The binder covers a face of the target made mostly of β-strands, where aromatic and aliphatic side chains mix with acidic ones, bordered by loops and the start of a helix. The target is a surface-adhesin protein E-like domain-containing protein from Oxalobacteraceae, and the binder is a helical minibinder of 78 residues. All structures and binding outcomes here are computed, so experiments might show otherwise.

Target sequence: MKKLALTLTLGLACVVANAADWQSVGSSDTSELKLDQASIKESNGIREAWSMWNFKEPRKNDGDPKALATFQSYQDFTQYNCKAKTLRLSKEILFAELDGAGAKVDHSDALKGATFVKPAAGSVAEVMMNFVCNFPLDGKPAPAK

Starting binder: MESEDEFLKKVEKIVREEMEDDEELGLSVEEKIELLKEFKSSSEFHLYFLYHGNSTKEEVRELLRKLIEIRKAREEEQ

Structure prediction before any mutation:
């Protein structure tokens, strides 16, 4: 048999894109944080999940020349080491409209060099980590404390 | 849950109350505040907000230093 051509079945053989299952995990007067429960998965002791921020009003993005002029939501991809109680954002996408709709810009370059860090007590990242790390996965126990 | 705007006010309070005589950055208190407001919608501020419940003066100084660098880089592209 000659060198086998790479058979990329990951992502290409996906019969159905996972339907998002956005669950609110916190809100304030101006914003809501949701977590896509269907995106939660674990590999090599690390959990991964998408989260989304919705803002009641569009926000001007005056501080980042590569972002949209205004945005109303953004989606983050976060990796969680539930044993070590650390996390890292690895992707961020800004959207002009609520719920990840409208024009978008990939903002992940701002996350370059991010490492796993322990979130401060009371931080939003701690709330996210508690939710993701305590989420039951079929056939797998939640990672230890 | 605390909003980014509520969190920004807490950081501004640290600047006003603890950084009045902080000369390392070459900015007045008011200039530090305006810099925070300029970047309040940036990914850098969002990351800071995500990881910090209560900030120390040293953490705020480091945030401000990063924002100065970003602003300088933006100006040099013009």
């Amino acid at each position: 048999m000659k060198k086998l051509a790479l058979t990329l079945t990951l992502g290409l053989a996906c019969v159905v894109a996972n339907a998002a299952d956005w669950q609110s995990v916190g809100s304030s007067d101006t914003s809501e944080l949701k977590l896509d429960q269907a995106s939660i998965k674990e590999s090599n002791g690390i959990r991964e999940a998408w989260s989304m921020w919705n803002f009641k009003e569009p926000r001007k993005n005056d501080g980042d020349p590569k972002a949209l002029a205004t945005f109303q939501s953004y989606q983050d991809f976060t990796q969680y080491n539930c044993k070590a109680k650390t996390l890292r954002l690895s992707k961020e996408i800004l959207f002009a409209e609520l719920d990840g709709a409208g024009a978008k810009v990939d903002h992940s370059d701002a996350l370059k060099g991010a490492t796993f860090v322990k979130p401060a007590a009371g931080s939003v990242a701690e709330v996210m980590m508690n939710f993701v790390c305590n989420f039951p996965l079929d056939g797998k126990p939640a990672p230890a404390k | 849950m605390e909003s980014e705007d509520e969190f920004l006010k807490k950081v501004e309070k640290i600047v006003r109350e603890e950084m009045e005589d902080d000369e390392e950055l070459g900015l007045s208190v008011e200039e530090k505040i305006e810099l925070l407001k300029e970047f309040k919608s940036s990914s850098e501020f969002h990351l800071y907000f995500l990881y910090h419940g209560n900030s120390t003066k040293e953490e705020v100084r480091e945030l401000l230093r990063k924002l100065i660098e970003i602003r300088k880089a933006r100006e040099e592209e013009q």

At the start, the binder's third helix makes most of the contacts. Its His46, Phe49 and Leu50 gather around target Trp53, while its Tyr51 lies against target Leu87.

Does Ser43Leu/Leu50Lys damage binding to the target?

Result: It doesn't; predicted binding improves greatly, and both edits are carried forward. In the third helix, Ser43 hydrogen-bonds to target His107, whereas Leu43 rests against target Phe71 and Leu94, natural partners for a nonpolar side chain. Lys50 gives up leucine's packing against target Trp53, Leu89 and Val124 but forms a salt bridge with target Asp76. Since the edits arrive together, neither can claim the gain alone.

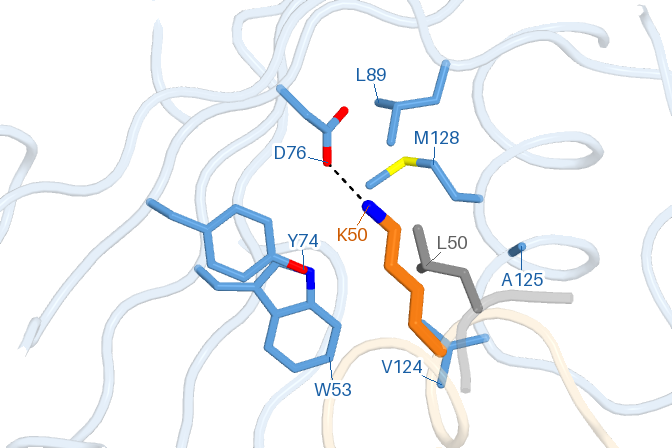
Leu50Lys, with the old side chain in gray, the new in orange, and target residues including Trp53, Asp76 and Leu89 in blue. In every panel, a dashed line is a polar contact in that particular model; the text counts only contacts that most of the models share.

Weaker or stronger: the binder with Leu43Gln/His46Phe?

Result: Much weaker in the prediction. Gln43 trades leucine's nonpolar contacts for a hydrogen bond to target Glu92. Phe46 still touches target Trp53, Phe55 and Tyr74, but its ring cannot make histidine's hydrogen bond to that tyrosine. Either loss could matter.

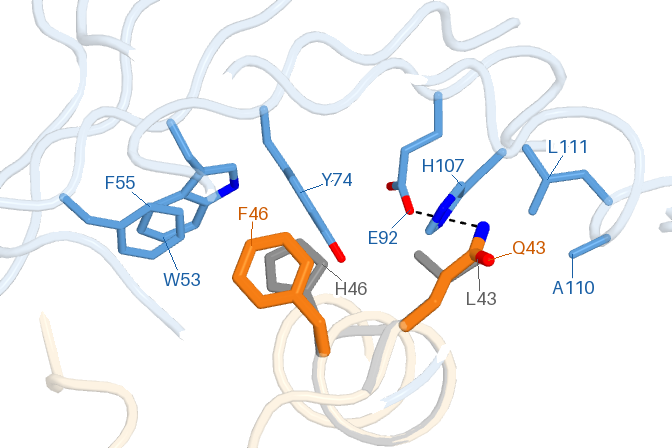
Leu43Gln/His46Phe near target Trp53, Tyr74 and Glu92, with the old binder laid onto the new pose.

Does Ser42Asp impair binding to the target?

Result: Yes, predicted binding is severely impaired. Ser42, in the loop before the binder's third helix, only grazes target Arg59, Lys60 and Asp62. The variant cannot be placed reliably on the target, so repulsion between the new carboxylate and Asp62 is only a possible cause.

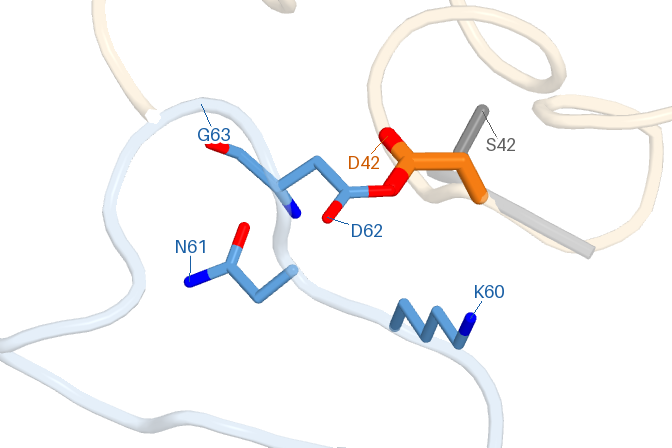
Ser42Asp laid onto the earlier design's pose, beside target Lys60 and Asp62.

Does the Ser41Tyr variant retain less affinity than the best design so far?

Result: Yes, it is predicted to retain far less. In the same loop, Ser41 shares a backbone hydrogen bond with target Lys60. With tyrosine, no dependable binding arrangement emerges, perhaps because a large ring fits poorly where the backbones come so close.

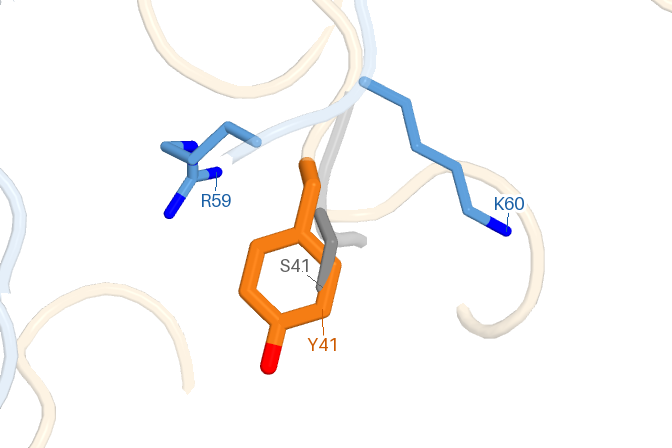
Ser41Tyr laid onto the earlier design's pose, beside target Arg59 and Lys60.

Can you tell if Phe39Ile/Asn54Ser compromises binding?

Result: Yes, modelled binding is compromised. Phe39, in the binder's second helix, leans on target Asp62, while Asn54, in a binder loop, brushes target Ala121. Neither smaller replacement keeps a lasting contact, and binder Leu43 loses a backbone hydrogen bond to target Lys60. Shorter reach may be the problem.

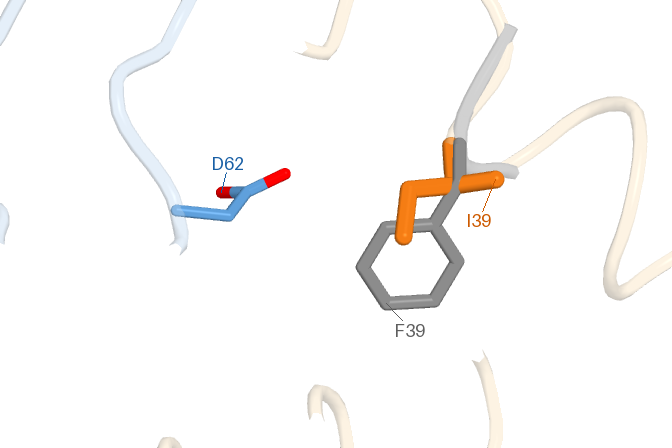
Phe39Ile beside target Asp62.

Is Ser3Leu/Glu4Trp/Asn54Trp deleterious to binding?

Result: Yes, it is predicted to be highly deleterious. Before the edits, Glu4 in the binder's first helix forms a salt bridge with target Arg59, while Ser3 and Asn54 hardly meet the target. Tryptophan cannot replace that charge pairing, but the variant's placement is too uncertain to show what causes the drop.

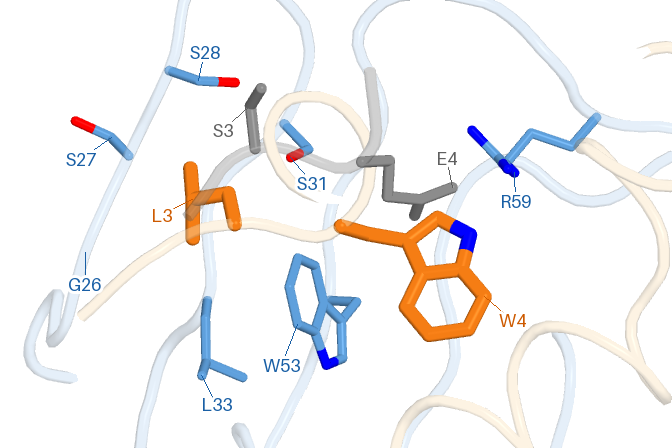
Ser3Leu/Glu4Trp near target Ser28, Trp53 and Arg59.

Does Lys50Gln damage binding to the target?

Result: It doesn't; computed binding improves, and this becomes the best design so far. The salt bridge to target Asp76 goes, but Gln50 hydrogen-bonds to target Trp53 and Tyr74, lies against the tryptophan, and keeps the backbone bonds to target Val124 and Ala125. A neutral amide both donates and accepts hydrogen bonds, and is probably easier to bury among these rings than a charge.

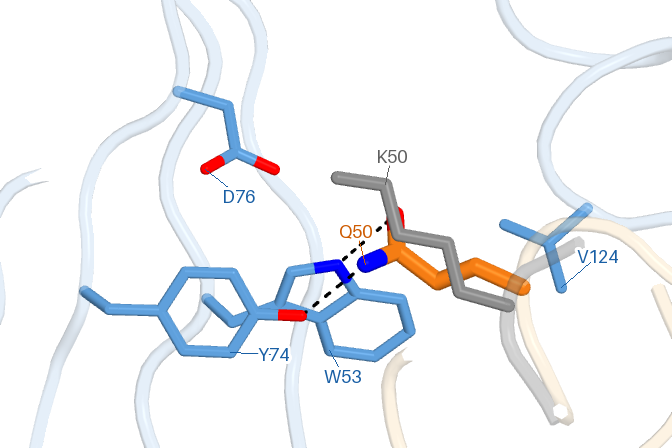
Lys50Gln among target Trp53, Tyr74, Asp76 and Val124.

Weaker or stronger: the binder with Tyr51Val?

Result: Far weaker, as modelled. At the end of the third helix, Tyr51 rests on target Leu87 and Ala125. Val51 keeps the alanine contact and adds a backbone hydrogen bond to target Ala120, but no longer reaches Leu87. Valine seems too short for this nonpolar patch.

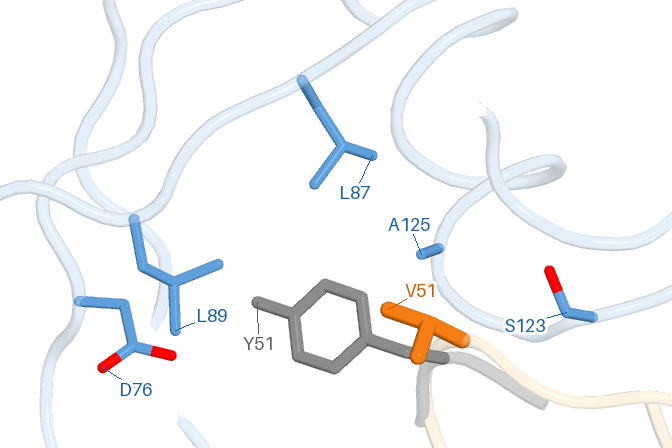
Tyr51Val near target Leu87, Leu89 and Ala125.

Does Ser42Tyr/Tyr51Phe/His52Ser impair binding?

Result: Yes, predicted binding falls sharply. Tyr42 reaches target His107, and Ser52, in the loop after the third helix, replaces histidine's glancing contacts with hydrogen bonds to the target backbone at Ser123 and Val124. However, the binder shifts, and Phe51 lacks tyrosine's packing against target Leu87 and Ala125. The shift cannot be traced to one edit.

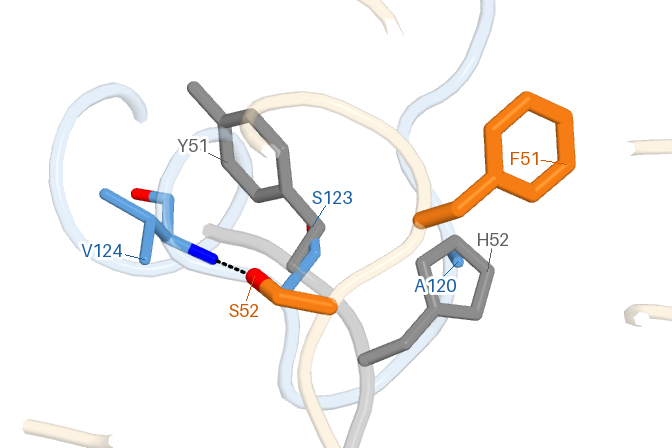
Tyr51Phe/His52Ser near target Ala120, Ser123 and Val124, with the old binder laid onto the new pose.

Does the Ser42Glu variant retain less affinity than the best design so far?

Result: Yes, its expected affinity is far lower. Serine only skims target Asp62, and the glutamate variant finds no convincing position on the target. This echoes Ser42Asp and supports the inference that negative charge is unwelcome here.

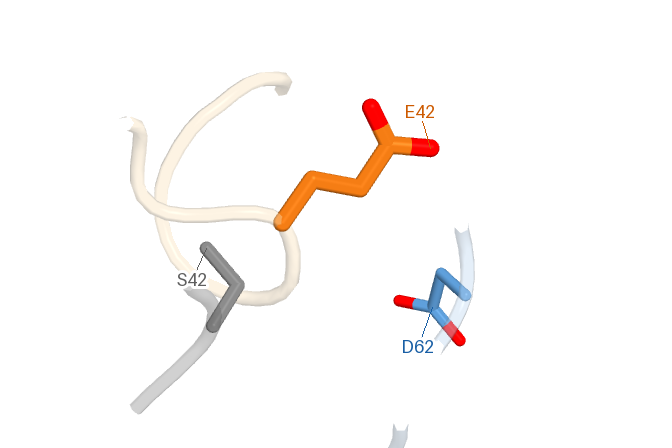
Ser42Glu beside target Asp62.

Can you tell if Ser42Arg compromises binding?

Result: Yes, predicted binding is compromised, though less than with the acids. Arg42 forms a salt bridge with target Asp62 but also brings positive charge close to target Lys60, and binder Phe39 loses its contact with Asp62. With both charges on this target loop, small, neutral serine may be the easiest fit.

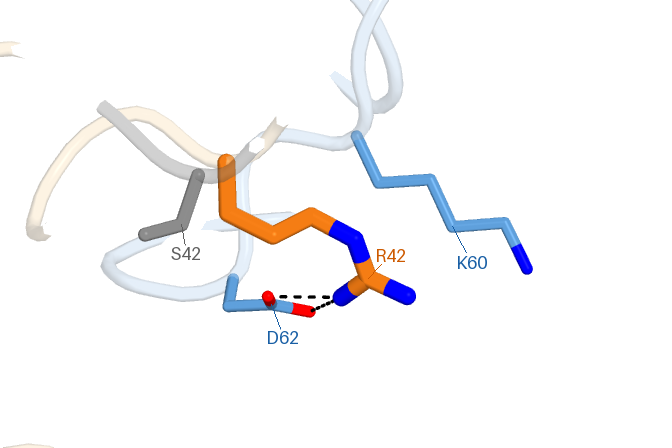
Ser42Arg beside target Lys60 and Asp62.

Is Glu4Ile/Phe39Tyr/Tyr51Arg deleterious to binding?

Result: Yes, deleterious in the prediction. Ile4 forfeits glutamate's salt bridge to target Arg59 and hydrogen bond to target Thr30, and Tyr39 only brushes target Asp62. Arg51 lies against target Leu89 instead of Leu87 and Ala125. Binder Gln50 also exchanges its hydrogen bonds to target Trp53 and Tyr74 for one to Asp76, so several losses could contribute.

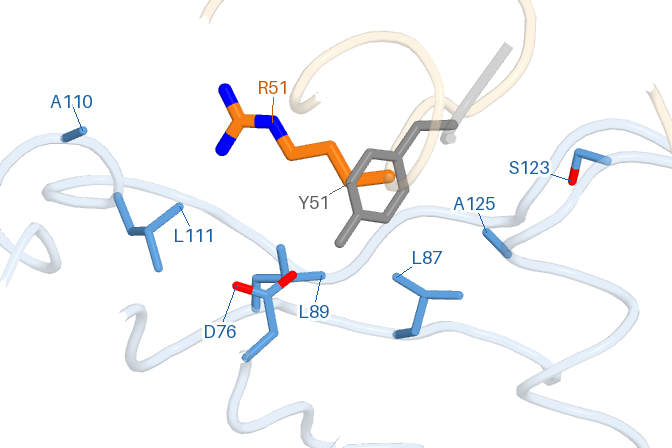
Tyr51Arg near target Asp76, Leu87, Leu89 and Ala125.

Does Met1Val/His46Tyr/Gly53Met damage binding to the target?

Result: It does; modelled binding suffers greatly. At the binder's N-terminus, Val1 loses methionine's contacts with target Gly26, Leu33 and Val124. Tyr46 hydrogen-bonds to target Ser31 rather than Tyr74. Met53, in a binder loop, gains packing against target Gly122 and Ser123, apparently too little to compensate. Both variants that replace His46 lose its bond to target Tyr74, though neither tests that change alone.

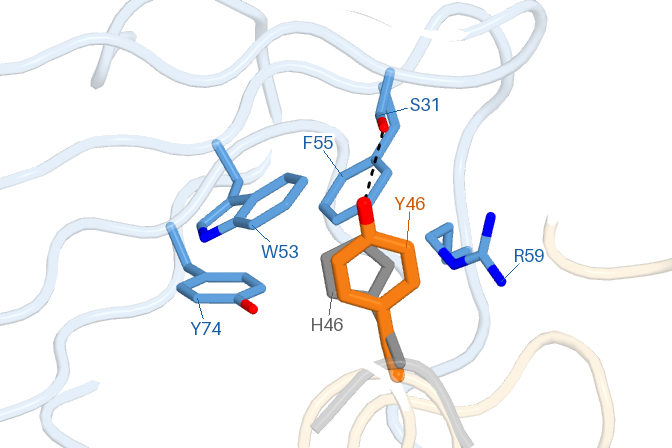
His46Tyr among target Ser31, Trp53, Phe55, Arg59 and Tyr74.

Weaker or stronger: the binder with Ser41Asn/Phe49Tyr/Gly53Ala?

Result: Stronger in the prediction, and all three edits are carried forward. Asn41 rests against target Arg59, just as serine does. In the third helix, Phe49 by now packs only against target Val124, whereas Tyr49 also meets target Trp53, as does binder Met1 again. Ala53 settles against target Gly122, on a loop that glycine merely grazes. These modest additions may tighten the fit, but their separate effects are unknown.

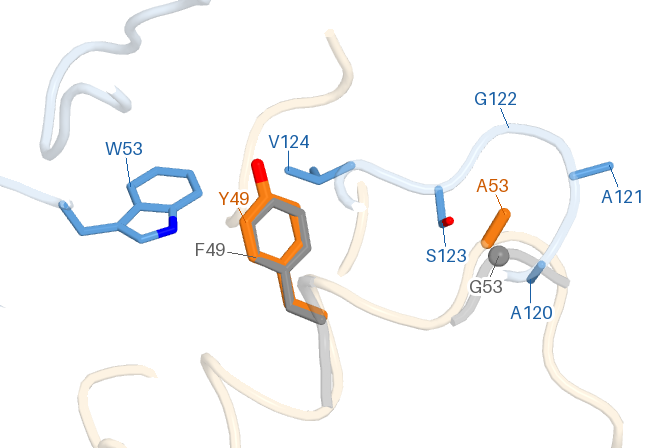
Phe49Tyr/Gly53Ala near target Trp53, Gly122 and Val124.

Does Tyr51Leu impair binding to the target?

Result: No; predicted binding is about the same, and the edit is not carried forward. Leu51 keeps the contact with target Leu87, swaps target Ala125 for Pro119, and adds a backbone hydrogen bond to target Ala120. Set beside valine, this suggests that nonpolar reach matters more here than an aromatic ring.

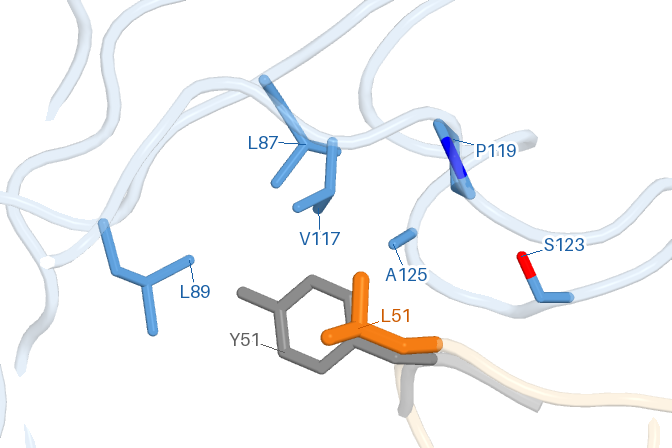
Tyr51Leu near target Leu87, Pro119 and Ala125.

Does the Phe39Val/Leu43Tyr/Tyr51Phe variant retain less affinity than the best design so far?

Result: No, its computed affinity is about the same, and the edits are not kept. Val39 loses touch with target Asp62, and Tyr43 leaves target Phe71, Tyr74 and Leu94 for a hydrogen bond to target Glu92. Phe51 keeps target Leu87 and Ala125 and adds Leu89, Val117 and Pro119. Gains and losses may cancel, and phenylalanine at 51 appears tolerable in this setting.

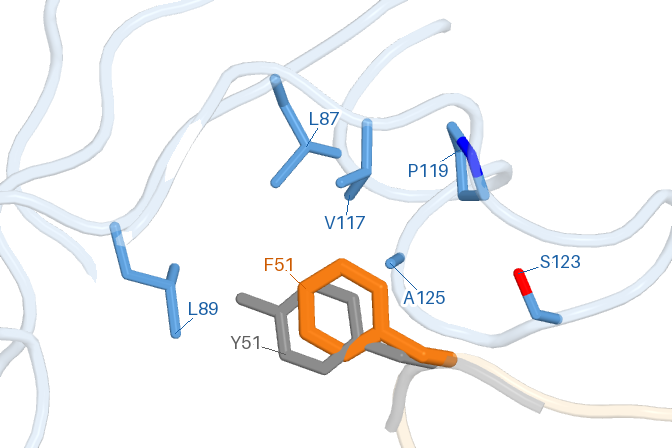
Tyr51Phe among target Leu87, Leu89, Val117, Pro119 and Ala125.

The best design overall carries Ser41Asn/Ser43Leu/Phe49Tyr/Leu50Gln/Gly53Ala relative to the start. It is predicted to bind far better, with a confidently modelled interface.

Final binder: MESEDEFLKKVEKIVREEMEDDEELGLSVEEKIELLKEFKNSLEFHLYYQYHANSTKEEVRELLRKLIEIRKAREEEQ

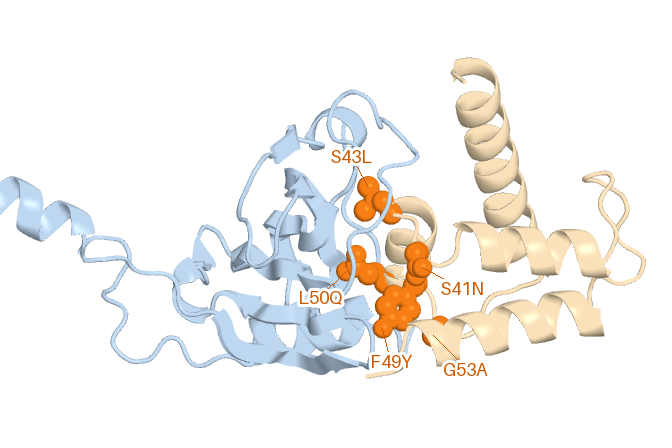
The whole final complex, with the target in pale blue, the binder in pale orange, and side chains that differ from the start as orange spheres.

Against this target, the predictions favor an interface carried by the binder's third helix. At its center, they favor His46 and Gln50, which combine packing with hydrogen bonds around target Trp53 and Tyr74, with Tyr49 alongside. On the flanks, they favor Leu43 against target Phe71 and Leu94, and a largely nonpolar side chain at 51 that reaches target Leu87, such as tyrosine or leucine. At the edges, they favor keeping the binder's Met1, Glu4 and Phe39, with compact residues at 41, 42 and 53.

Single edits give the clearest warnings: the predictions disfavor tyrosine at 41, acids or arginine at 42, lysine in place of glutamine at 50, and valine at 51. The preferences at other positions rest on combined edits and are less certain.